# Design review: an antibody Fv against an ANR family regulator

The target, an ANR family transcriptional regulator from Pasteurellaceae: MNKNINNFNRFKYYSEQAAKNERCGELQDAKEQWAIAELNAPGVKNREWCKYRAKFCERVLSKPF

The starting antibody Fv: VH: EVQLQQSGPELVKPGASVKMSCKASGYTFTGYVANWVKQSHGKSLEWIGRIYTRKGQIFYNQKFKGKATLTVDKSSRTAHMELRSLTSADSALYFCVRRGNDKEQGGLYWGQGTTVTVSS VL: DILLTQSPAILSVSPGERVSFSCRASQSIFVQLHWYQQRTNGSPRLVIKYADILLSGIPSRFSGSGSGTDFTLSINSVESEDIADYYCQQKDISQNTFGGGTKLEIK

Structure prediction before any mutation:
């Protein structure tokens, strides 16, 4: 099956899942999903937000405890 | 390099309990999730549950509530799973699955597995 | 609960052939579908995440497609190192379901 999924649907999906994973402490998954959301983001503000959240997840992942 | 070392095989009698371990090395244990997966004869894979090491939140597959108990020891970077009231249906290979902060394998690591054999 | 049905149970192909693995979900999971390879006596290894994103270090002959309920893993020219069991997985925060697996054999 070949299905066309527009960028907004992908952005919405990945950003919502990233936020959900972030709240639950699945920070590696959240970081990955924010990066995918960034690639599909509508507009500069959304891209910058996704980038910022991915960096936040990476900072937490790099710290012990 | 991330390494997951699981405790050795267990041969136990019905009705007993077993507690197995999963020790991580090569990355920070805190801030990551430890998942446990059962692999039965015939290749079936079943998710048992996951524990978030930072906050201690636990999610269980409903099938395993009351059977499995997940804990973590942050000081030793070790996740544990205890299985209680063992029956022959619990004989399986049990994997610990964790994420690290490196890019190898997408940061997803499976332990070597702990074999549990329940026999009378 | 979400059920994942993999078919067929066994794929037997000649080296160099294209092979496709099918995974169907009992309800829509959008792109929450991941593929694993497990060689004999090995632990599972992630090959594809989110239906179509190839993991670093996995050969480009592997690809994934699909969304919603129907998903496919493909190998466009099978090599002997690809002999393994392949599993699909749906994962979210509180749920995690595996398909029953498909065994790949080389004639």
């Amino acid at each position: 099956m070949n299905k066309n999924i527009n960028n907004f649907n992908r952005f919405k999906y990945y950003s919502e899942q990233a936020a959900k994973n972030e709240r639950c402490g699945e920070l590696q998954d959240a970081k990955e999903q924010w990066a995918i959301a960034e690639l599909n983001a509508p507009g500069v503000k959304n891209r910058e937000w996704c980038k910022y959240r991915a960096k936040f997840c990476e900072r937490v992942l790099s710290k012990p405890f | 390099e991330v390494q997951l070392q699981q405790s050795g095989p267990e041969l136990v009698k019905p009705g007993a309990s077993v507690k197995m371990s999963c020790k991580a090395s090569g990355y920070t244990f805190t801030g990551y999730v430890a998942n446990w997966v059962k692999q039965s004869h015939g290749k079936s894979l079943e998710w048992i549950g996951r524990i978030y090491t930072r906050k201690g939140q636990i999610f269980y597959n409903q099938k395993f509530k009351g059977k499995a108990t997940l804990t973590v020891d942050k000081s030793s970077r070790t996740a544990h799973m205890e299985l209680r009231s063992l029956t022959s249906a619990d004989s399986a290979l049990y994997f610990c699955v964790r994420r690290g902060n490196d890019k190898e394998q997408g940061g997803l690591y499976w332990g070597q597995g702990t074999t549990v054999t329940v026999s009378s | 609960d979400i059920l994942l049905t993999q078919s067929p149970a066994i794929l037997s192909v000649s080296p160099g052939e294209r092979v496709s693995f099918s995974c169907r979900a009992s309800q829509s999971i959008f792109v929450q579908l991941h593929w694993y390879q497990q060689r004999t006596n090995g632990s599972p290894r992630l090959v594809i995440k989110y239906a179509d994103i190839l993991l670093s270090g996995i050969p480009s002959r592997f690809s994934g497609s699909g969304s919603g309920t129907d998903f496919t893993l493909s190998i466009n020219s099978v090599e002997s190192e690809d002999i393994a069991d392949y599993y699909c997985q749906q994962k979210d925060i509180s749920q995690n379901t595996f398909g029953g697996g498909t065994k790949l054999e080389i004639k």

Antibody residues carry H: for the heavy chain or L: for the light, numbered sequentially along each chain. Unprefixed residues are the target's. Every structure and outcome here was computed, and none was measured.

The site spanned a helical surface and two loop segments, around E26 and F65. At the start, the light chain lay against Y13, Y14, K20, N21, Q33 and I36, while the heavy chain reached both loops and L61. H:R99, L:K49 and L:K91 formed salt bridges with the acidic pair D29 and E32. Each variant was compared with the parent sequence, the best design up to that point.

## The helical surface and acidic pair

The first variant combined H:T30V, H:Y32L and L:Y50K, and predicted affinity fell sharply. No reliable binding pose emerged. In the parent, H:T30 had touched F65, while L:Y50 had rested against Y14, Q33 and I36 and hydrogen-bonded to Q33. A flexible lysine would be a poor substitute for that broad ring, though the three changes could not be separated.

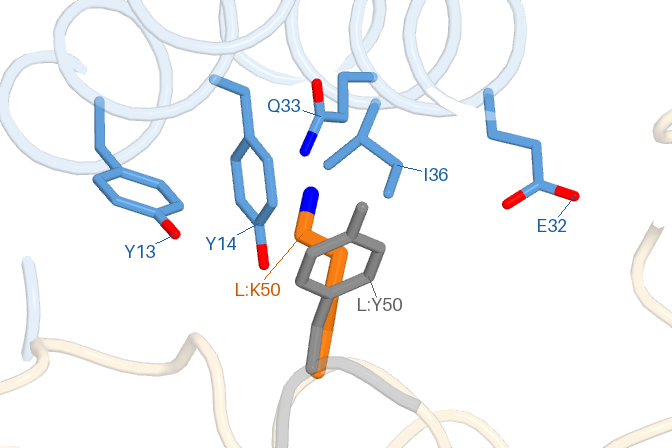
L:Y50K overlaid on the parent pose near Y14, E32, Q33 and I36, with the old side chain gray, the new one orange and target residues blue. Here and below, any dashes link polar atoms that lie close in one sampled model; the discussion ignores those that don't recur across predictions.

With H:G31S and H:R99Q, predicted affinity fell. The neutral glutamine still lay against Q28 but gave up arginine's salt bridges to D29 and E32, the likely cost. H:S31 only grazed L61, as glycine had, and a new bridge from H:R50 to E26 was not enough to compensate.

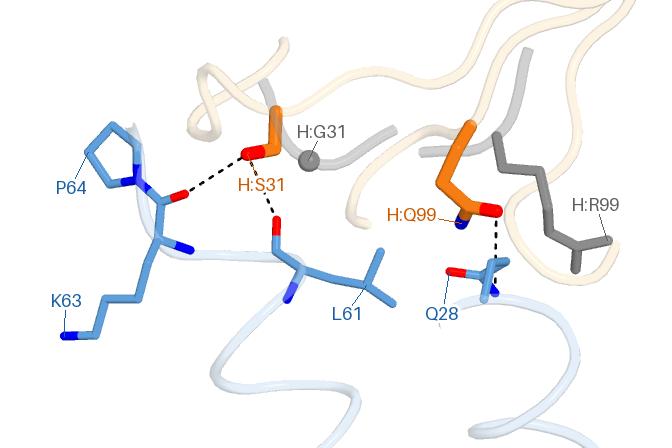
H:R99Q and H:G31S near Q28, L61, K63 and P64, with the parent overlaid on the variant's pose.

L:V31Y and L:L55A raised predicted affinity, and both were carried forward. In CDR-L1, valine had reached only Y14, whereas tyrosine covered R10, Y13 and Y14. An aromatic ring suits a patch of tyrosines and arginine, making this the probable source of the gain. Neither residue at L:55 made a steady contact.

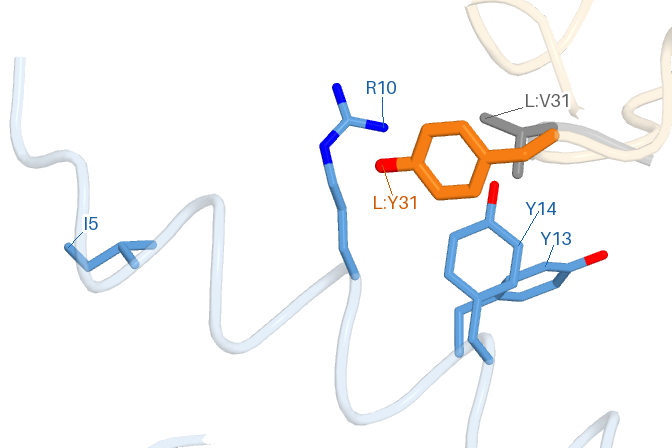
L:V31Y beside I5, R10, Y13 and Y14.

## The target loops and neighboring helices

H:F29E, H:Y52I and H:K55N together brought a rise in predicted affinity and joined the parent sequence. Where H:Y52 had been touching only E26, isoleucine fitted along C24, G25 and E26. Two positions that had lacked steady contacts gained hydrogen bonds, H:E29 to Q28 and H:N55 to the C24 backbone. H:T30 also bonded to the K63 backbone, and the H:G31 backbone to Q28. The benefit appeared to be spread across CDR-H1 and CDR-H2.

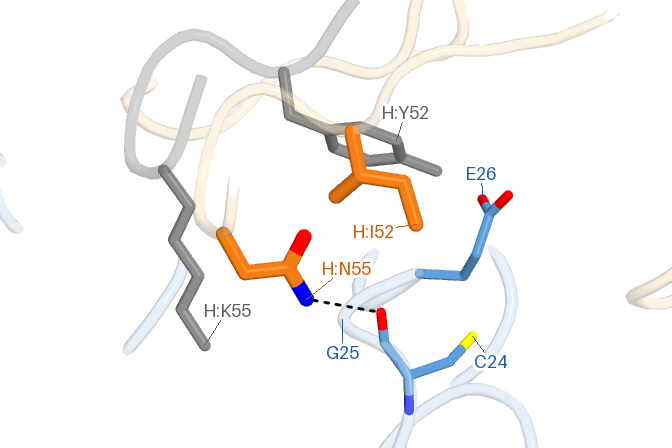
H:Y52I and H:K55N alongside C24, G25 and E26.

Predicted affinity dropped steeply for H:F59V, H:R99N, L:Y50K and L:I93R, and the model could not place the Fv with confidence. These changes removed the arginine serving the acidic pair, the tyrosine now bonded to both E32 and Q33, and the isoleucine lying against K20, N21 and C24. An arginine at L:93 might also have been repelled by K20.

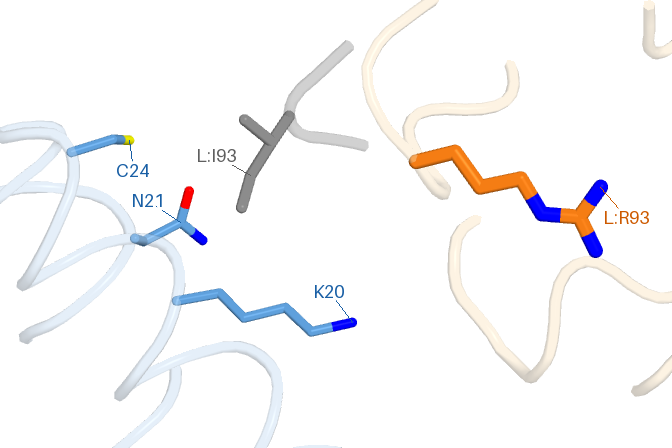
L:I93R overlaid on the parent pose near K20, N21 and C24.

The pair H:T30Y and L:D52Q lowered predicted affinity. Threonine had bonded to the K63 backbone and nestled against P64 and F65, but the bulkier tyrosine found no steady contact. L:Q52 lost aspartate's salt bridge to R10, and the bond from H:G31 to Q28 also disappeared. Either change could have been responsible.

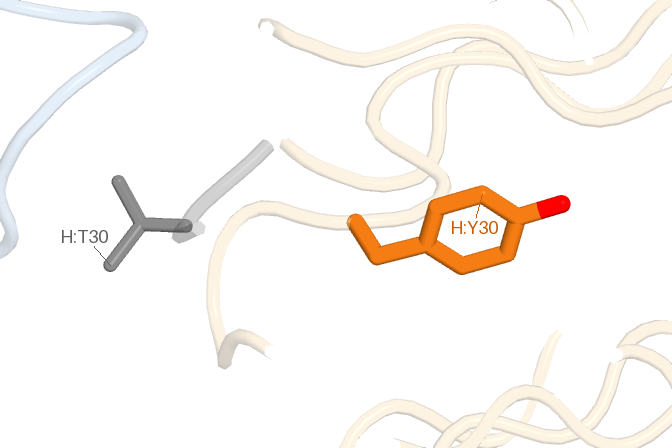
H:T30Y with the parent overlaid on the variant's pose and no target residue near enough to draw.

H:I52L, H:T53S and L:F30M left predicted affinity about level, so the parent sequence stayed. H:L52 kept G25 and E26 but released C24, and H:N55 lost its bond there. H:S53 gave up only a glancing touch on F65, while L:M30 met Y13 as phenylalanine had. The contacts at C24 thus seemed to have some slack.

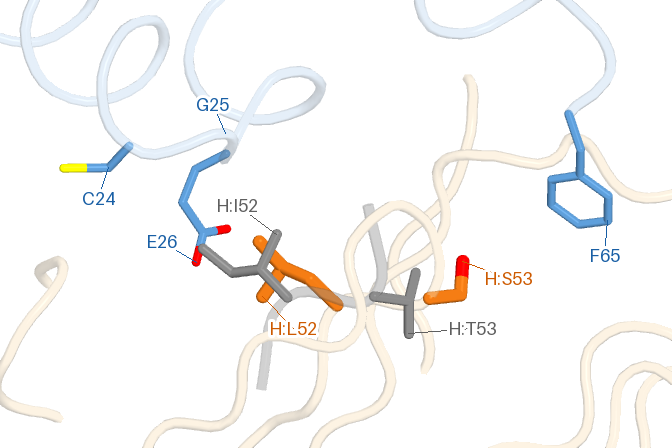
H:I52L and H:T53S near C24, G25, E26 and F65.

## CDR-H3 and the light-chain loops

For H:G100N, L:Y50Q and L:I93N, the fall in predicted affinity was large, with no dependable pose. Polar amides replaced the two light-chain side chains that had covered Y14 and I36 and the K20 to C24 patch, presumably sacrificing nonpolar packing. H:G100 had only brushed Q28, but its flexibility may have mattered to CDR-H3.

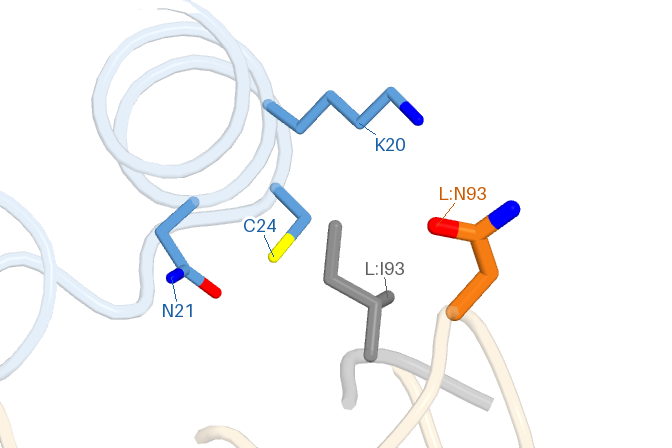
L:I93N overlaid on the parent pose beside K20, N21 and C24.

H:G100R, L:Y31I and L:Y50K sent predicted affinity far down. The complex again had no trustworthy pose. Both tyrosines that had flanked Y14 were gone, and a long, charged side chain replaced the glycine near Q28. Losing so much aromatic surface was a plausible cause.

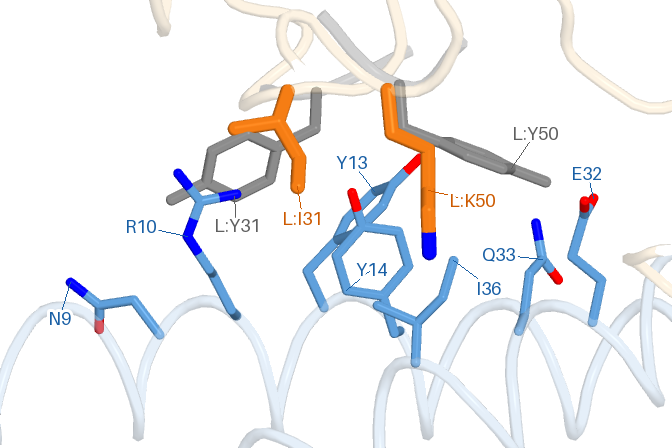
L:Y50K and L:Y31I overlaid on the parent pose near R10, Y13, Y14, E32, Q33 and I36.

A variant carrying H:I52L, H:R99Q, H:N101R and L:Y50F fell heavily in predicted affinity. L:F50 still met Y14, Q33 and I36, but without a hydroxyl it made neither hydrogen bond to E32 or Q33. H:Q99 traded two salt bridges for one hydrogen bond to D29. H:R101 reached L61 and S62, yet H:L52 held only G25 and three heavy-chain hydrogen bonds vanished. The result suggested that packing could not replace the polar network.

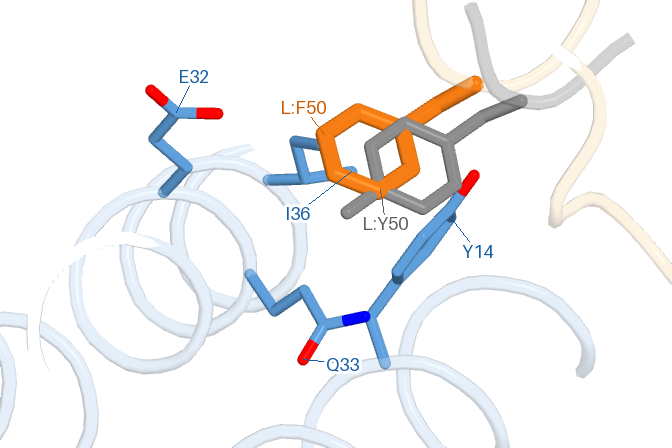
L:Y50F among Y14, E32, Q33 and I36.

Combining H:R99V, H:G100L, H:N101T and L:F30L cut predicted affinity sharply. H:V99 stayed against Q28 but offered no charge to D29 or E32, and L:Y50 lost its bond to E32 as well. H:L100 found no steady partner, while H:T101 met L61 and L:L30 retained Y13. Weaker engagement of the acidic pair was the likeliest explanation.

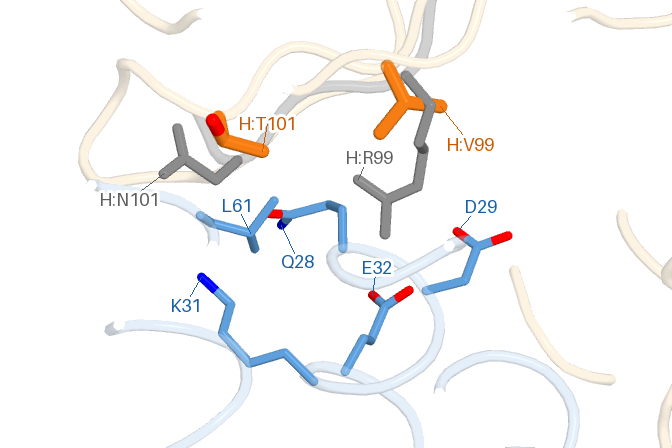
H:R99V and H:N101T near Q28, D29, K31, E32 and L61.

## The charged contacts at E26, E32 and R10

Predicted affinity fell a long way with H:G31S, H:R50K, L:Y31S and L:Y50Q. The pose shifted, putting L:Q50 against S62, away from the tyrosine's former partners. Neither serine held a steady contact, and H:K50, although still positive, lost the bridge to E26. This was consistent with the two light-chain rings helping to orient the Fv.

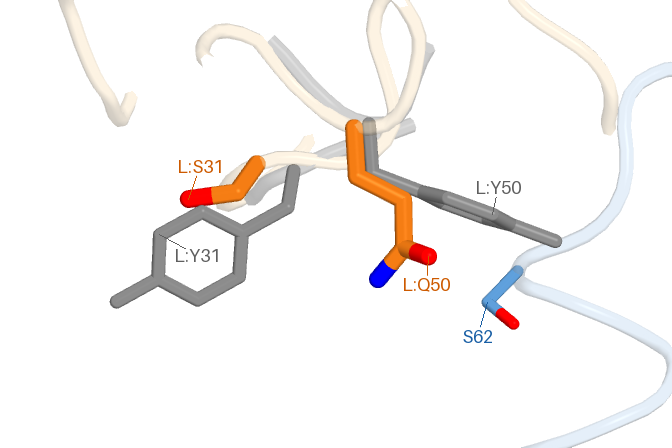
L:Y50Q and L:Y31S with S62, the parent overlaid on the variant's pose.

H:Y27E, L:K49R and L:D52V produced a large fall in predicted affinity. The framework residue L:R49 preserved the bridge to E32, though not lysine's packing there, and L:V52 could not pair with R10. H:27 had no steady target contact before or after, but H:T30 lost its hold on K63 and P64. Removing the tyrosine may have unsettled CDR-H1, since the direct contacts only partly explained so large a drop.

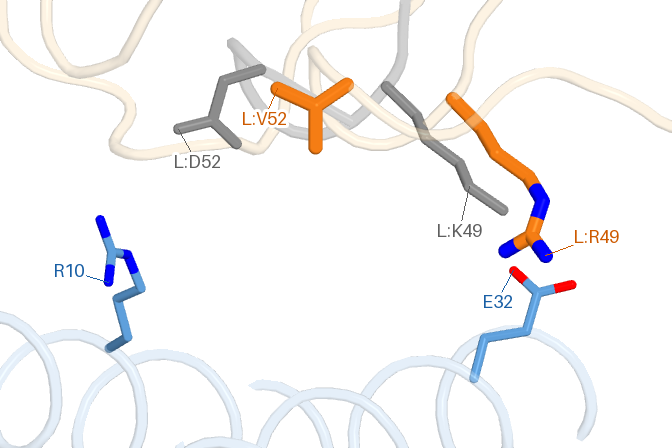
L:K49R and L:D52V with E32 and R10.

The set H:R50E, H:T53Q, L:D52E and L:I53Q reduced predicted affinity greatly. H:E50 put a negative charge beside E26, turning a salt bridge into a probable repulsion. The light-chain changes looked milder, as L:E52 still paired with R10 and L:Q53 still met I36. H:Q53 made no steady contact, and hydrogen bonds to Q28 and E32 were lost elsewhere.

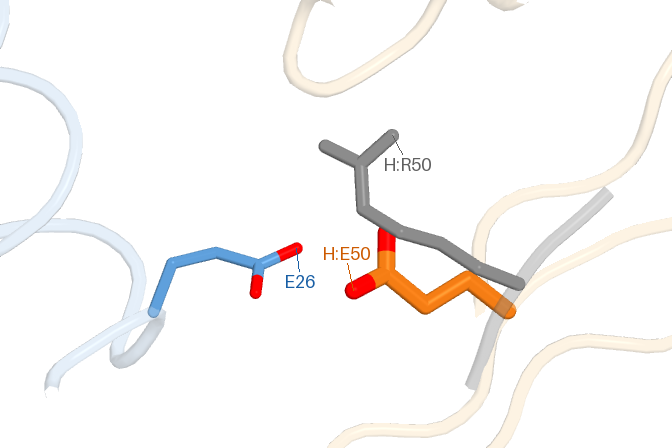
H:R50E next to E26.

## Around L27 and the C-terminal segment

After H:T30I and H:R54L, predicted affinity was essentially unchanged, and neither was adopted. Isoleucine lost threonine's bond to the K63 backbone and only skimmed that region. H:L54 exchanged arginine's packing and backbone bond at V60 for a nonpolar contact with L27. That contact may have offset the losses, which also included the H:R50 bridge to E26.

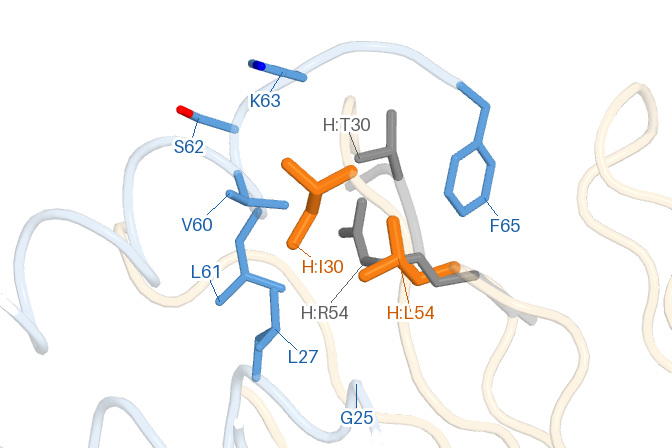
H:T30I and H:R54L near L27, V60, L61, K63 and F65.

H:R54L, H:G106D, L:F30G and L:D52E lifted predicted affinity, and all four entered the parent sequence. H:L54 again settled on L27, this time with H:T30 in place, and L:E52 kept the R10 bridge. The unchanged H:N101 gained hydrogen bonds to K31 and E58 and packed against L61. These gains presumably outweighed two apparent drawbacks: L:G30 scarcely reached Y13, and H:D106 sat near the like-charged E32. No single change could be credited.

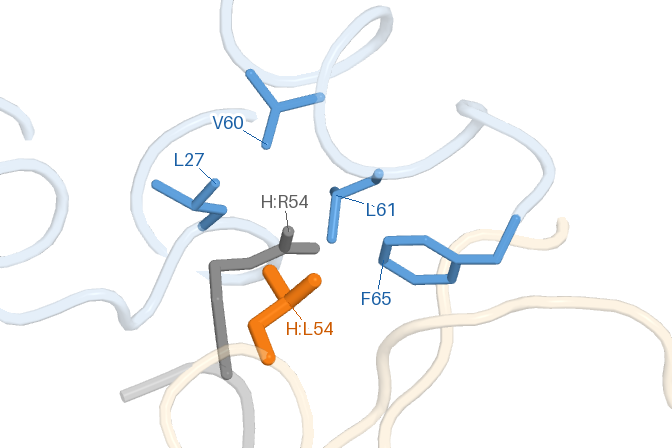
H:R54L near L27, V60, L61 and F65.

With H:T30M, H:N101D, L:Y50S and L:I93Q came a steep fall in predicted affinity. No convincing pose remained. Aspartate at H:101 could not donate a hydrogen bond as asparagine had, and would probably repel E58. The small serine could hardly span Y14 to I36, and the side chains that had held F65 and the K20 patch were replaced too.

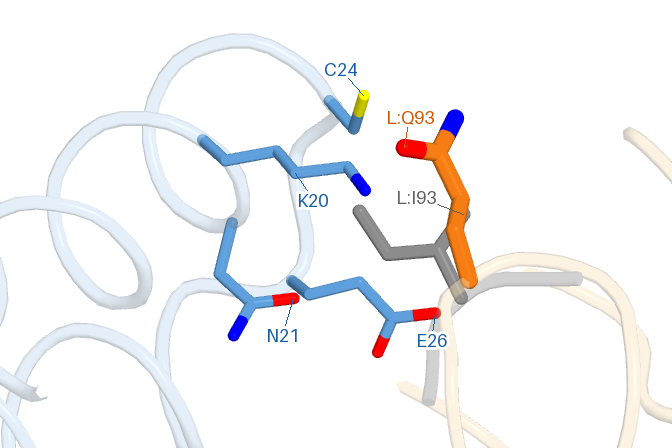
L:I93Q overlaid on the parent pose near K20, N21, C24 and E26.

## The R10 and Y14 patch

Predicted affinity fell for H:I52M, L:Y31D, L:E52D and L:I53L. L:D31 took over the R10 salt bridge, bonded to Y14 and touched F8, but lacked the tyrosine's contact with Y13. L:D52 and L:L53 lost R10 and I36 respectively, and H:M52 kept E26 without G25. The new polar contacts apparently did not repay the lost packing.

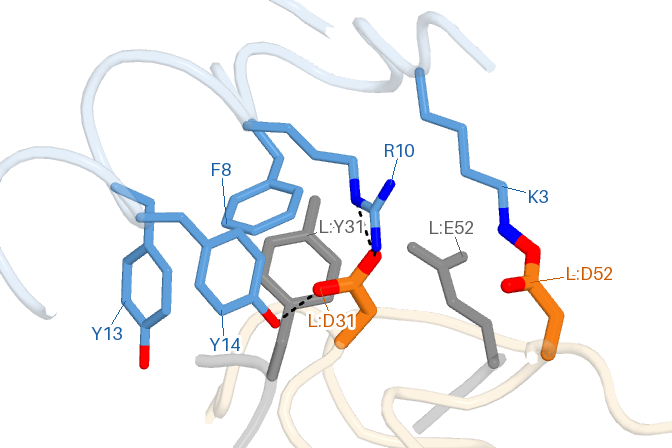
L:Y31D and L:E52D near F8, R10, Y13 and Y14.

## What this target wants

The best design carried H:F29E, H:Y52I, H:R54L, H:K55N, H:G106D, L:F30G, L:V31Y, L:D52E and L:L55A. Its interface was modelled with confidence, and its predicted affinity was far above that of the starting Fv.

Its sequence: VH: EVQLQQSGPELVKPGASVKMSCKASGYTETGYVANWVKQSHGKSLEWIGRIITLNGQIFYNQKFKGKATLTVDKSSRTAHMELRSLTSADSALYFCVRRGNDKEQDGLYWGQGTTVTVSS VL: DILLTQSPAILSVSPGERVSFSCRASQSIGYQLHWYQQRTNGSPRLVIKYAEILASGIPSRFSGSGSGTDFTLSINSVESEDIADYYCQQKDISQNTFGGGTKLEIK

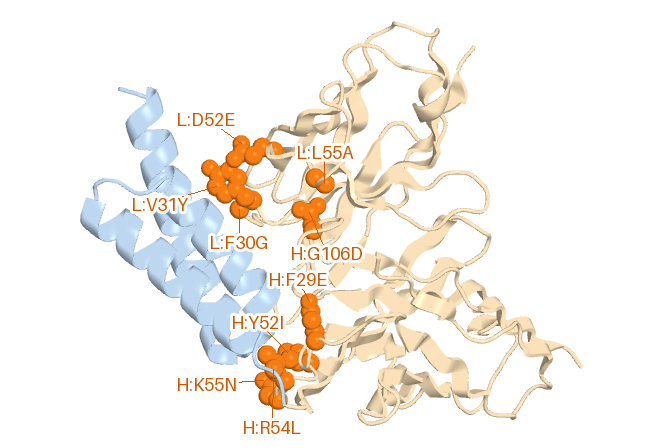
The final complex, with the target pale blue, the Fv pale orange and side chains that differ from the start as orange spheres.

The predictions favored two tyrosines on the helical surface: L:Y31 over R10, Y13 and Y14, and L:Y50 packing against Y14 and I36 while bonding to E32 and Q33. Every variant that replaced L:Y50 fell sharply in predicted affinity, although all carried other changes. They also favored complementary charge, with H:R99, L:K49 and L:K91 at the acidic pair, H:R50 at E26, and an acidic L:52 at R10.

Around this core, the preferred side chains were aliphatic at H:52 for G25 and E26, H:54 for L27, L:53 for I36 and L:93 for K20, N21 and C24. Small hydrogen-bonding residues suited H:30, against the K63 backbone, and H:101, between K31 and E58. L:30 appeared the most tolerant of the contact positions.

The predictions argued against neutralizing H:R99 or L:52, removing either tyrosine, placing an acid at H:50, or enlarging the glycines at H:31 and H:100. Because changes always came in groups, each of these preferences remained an inference.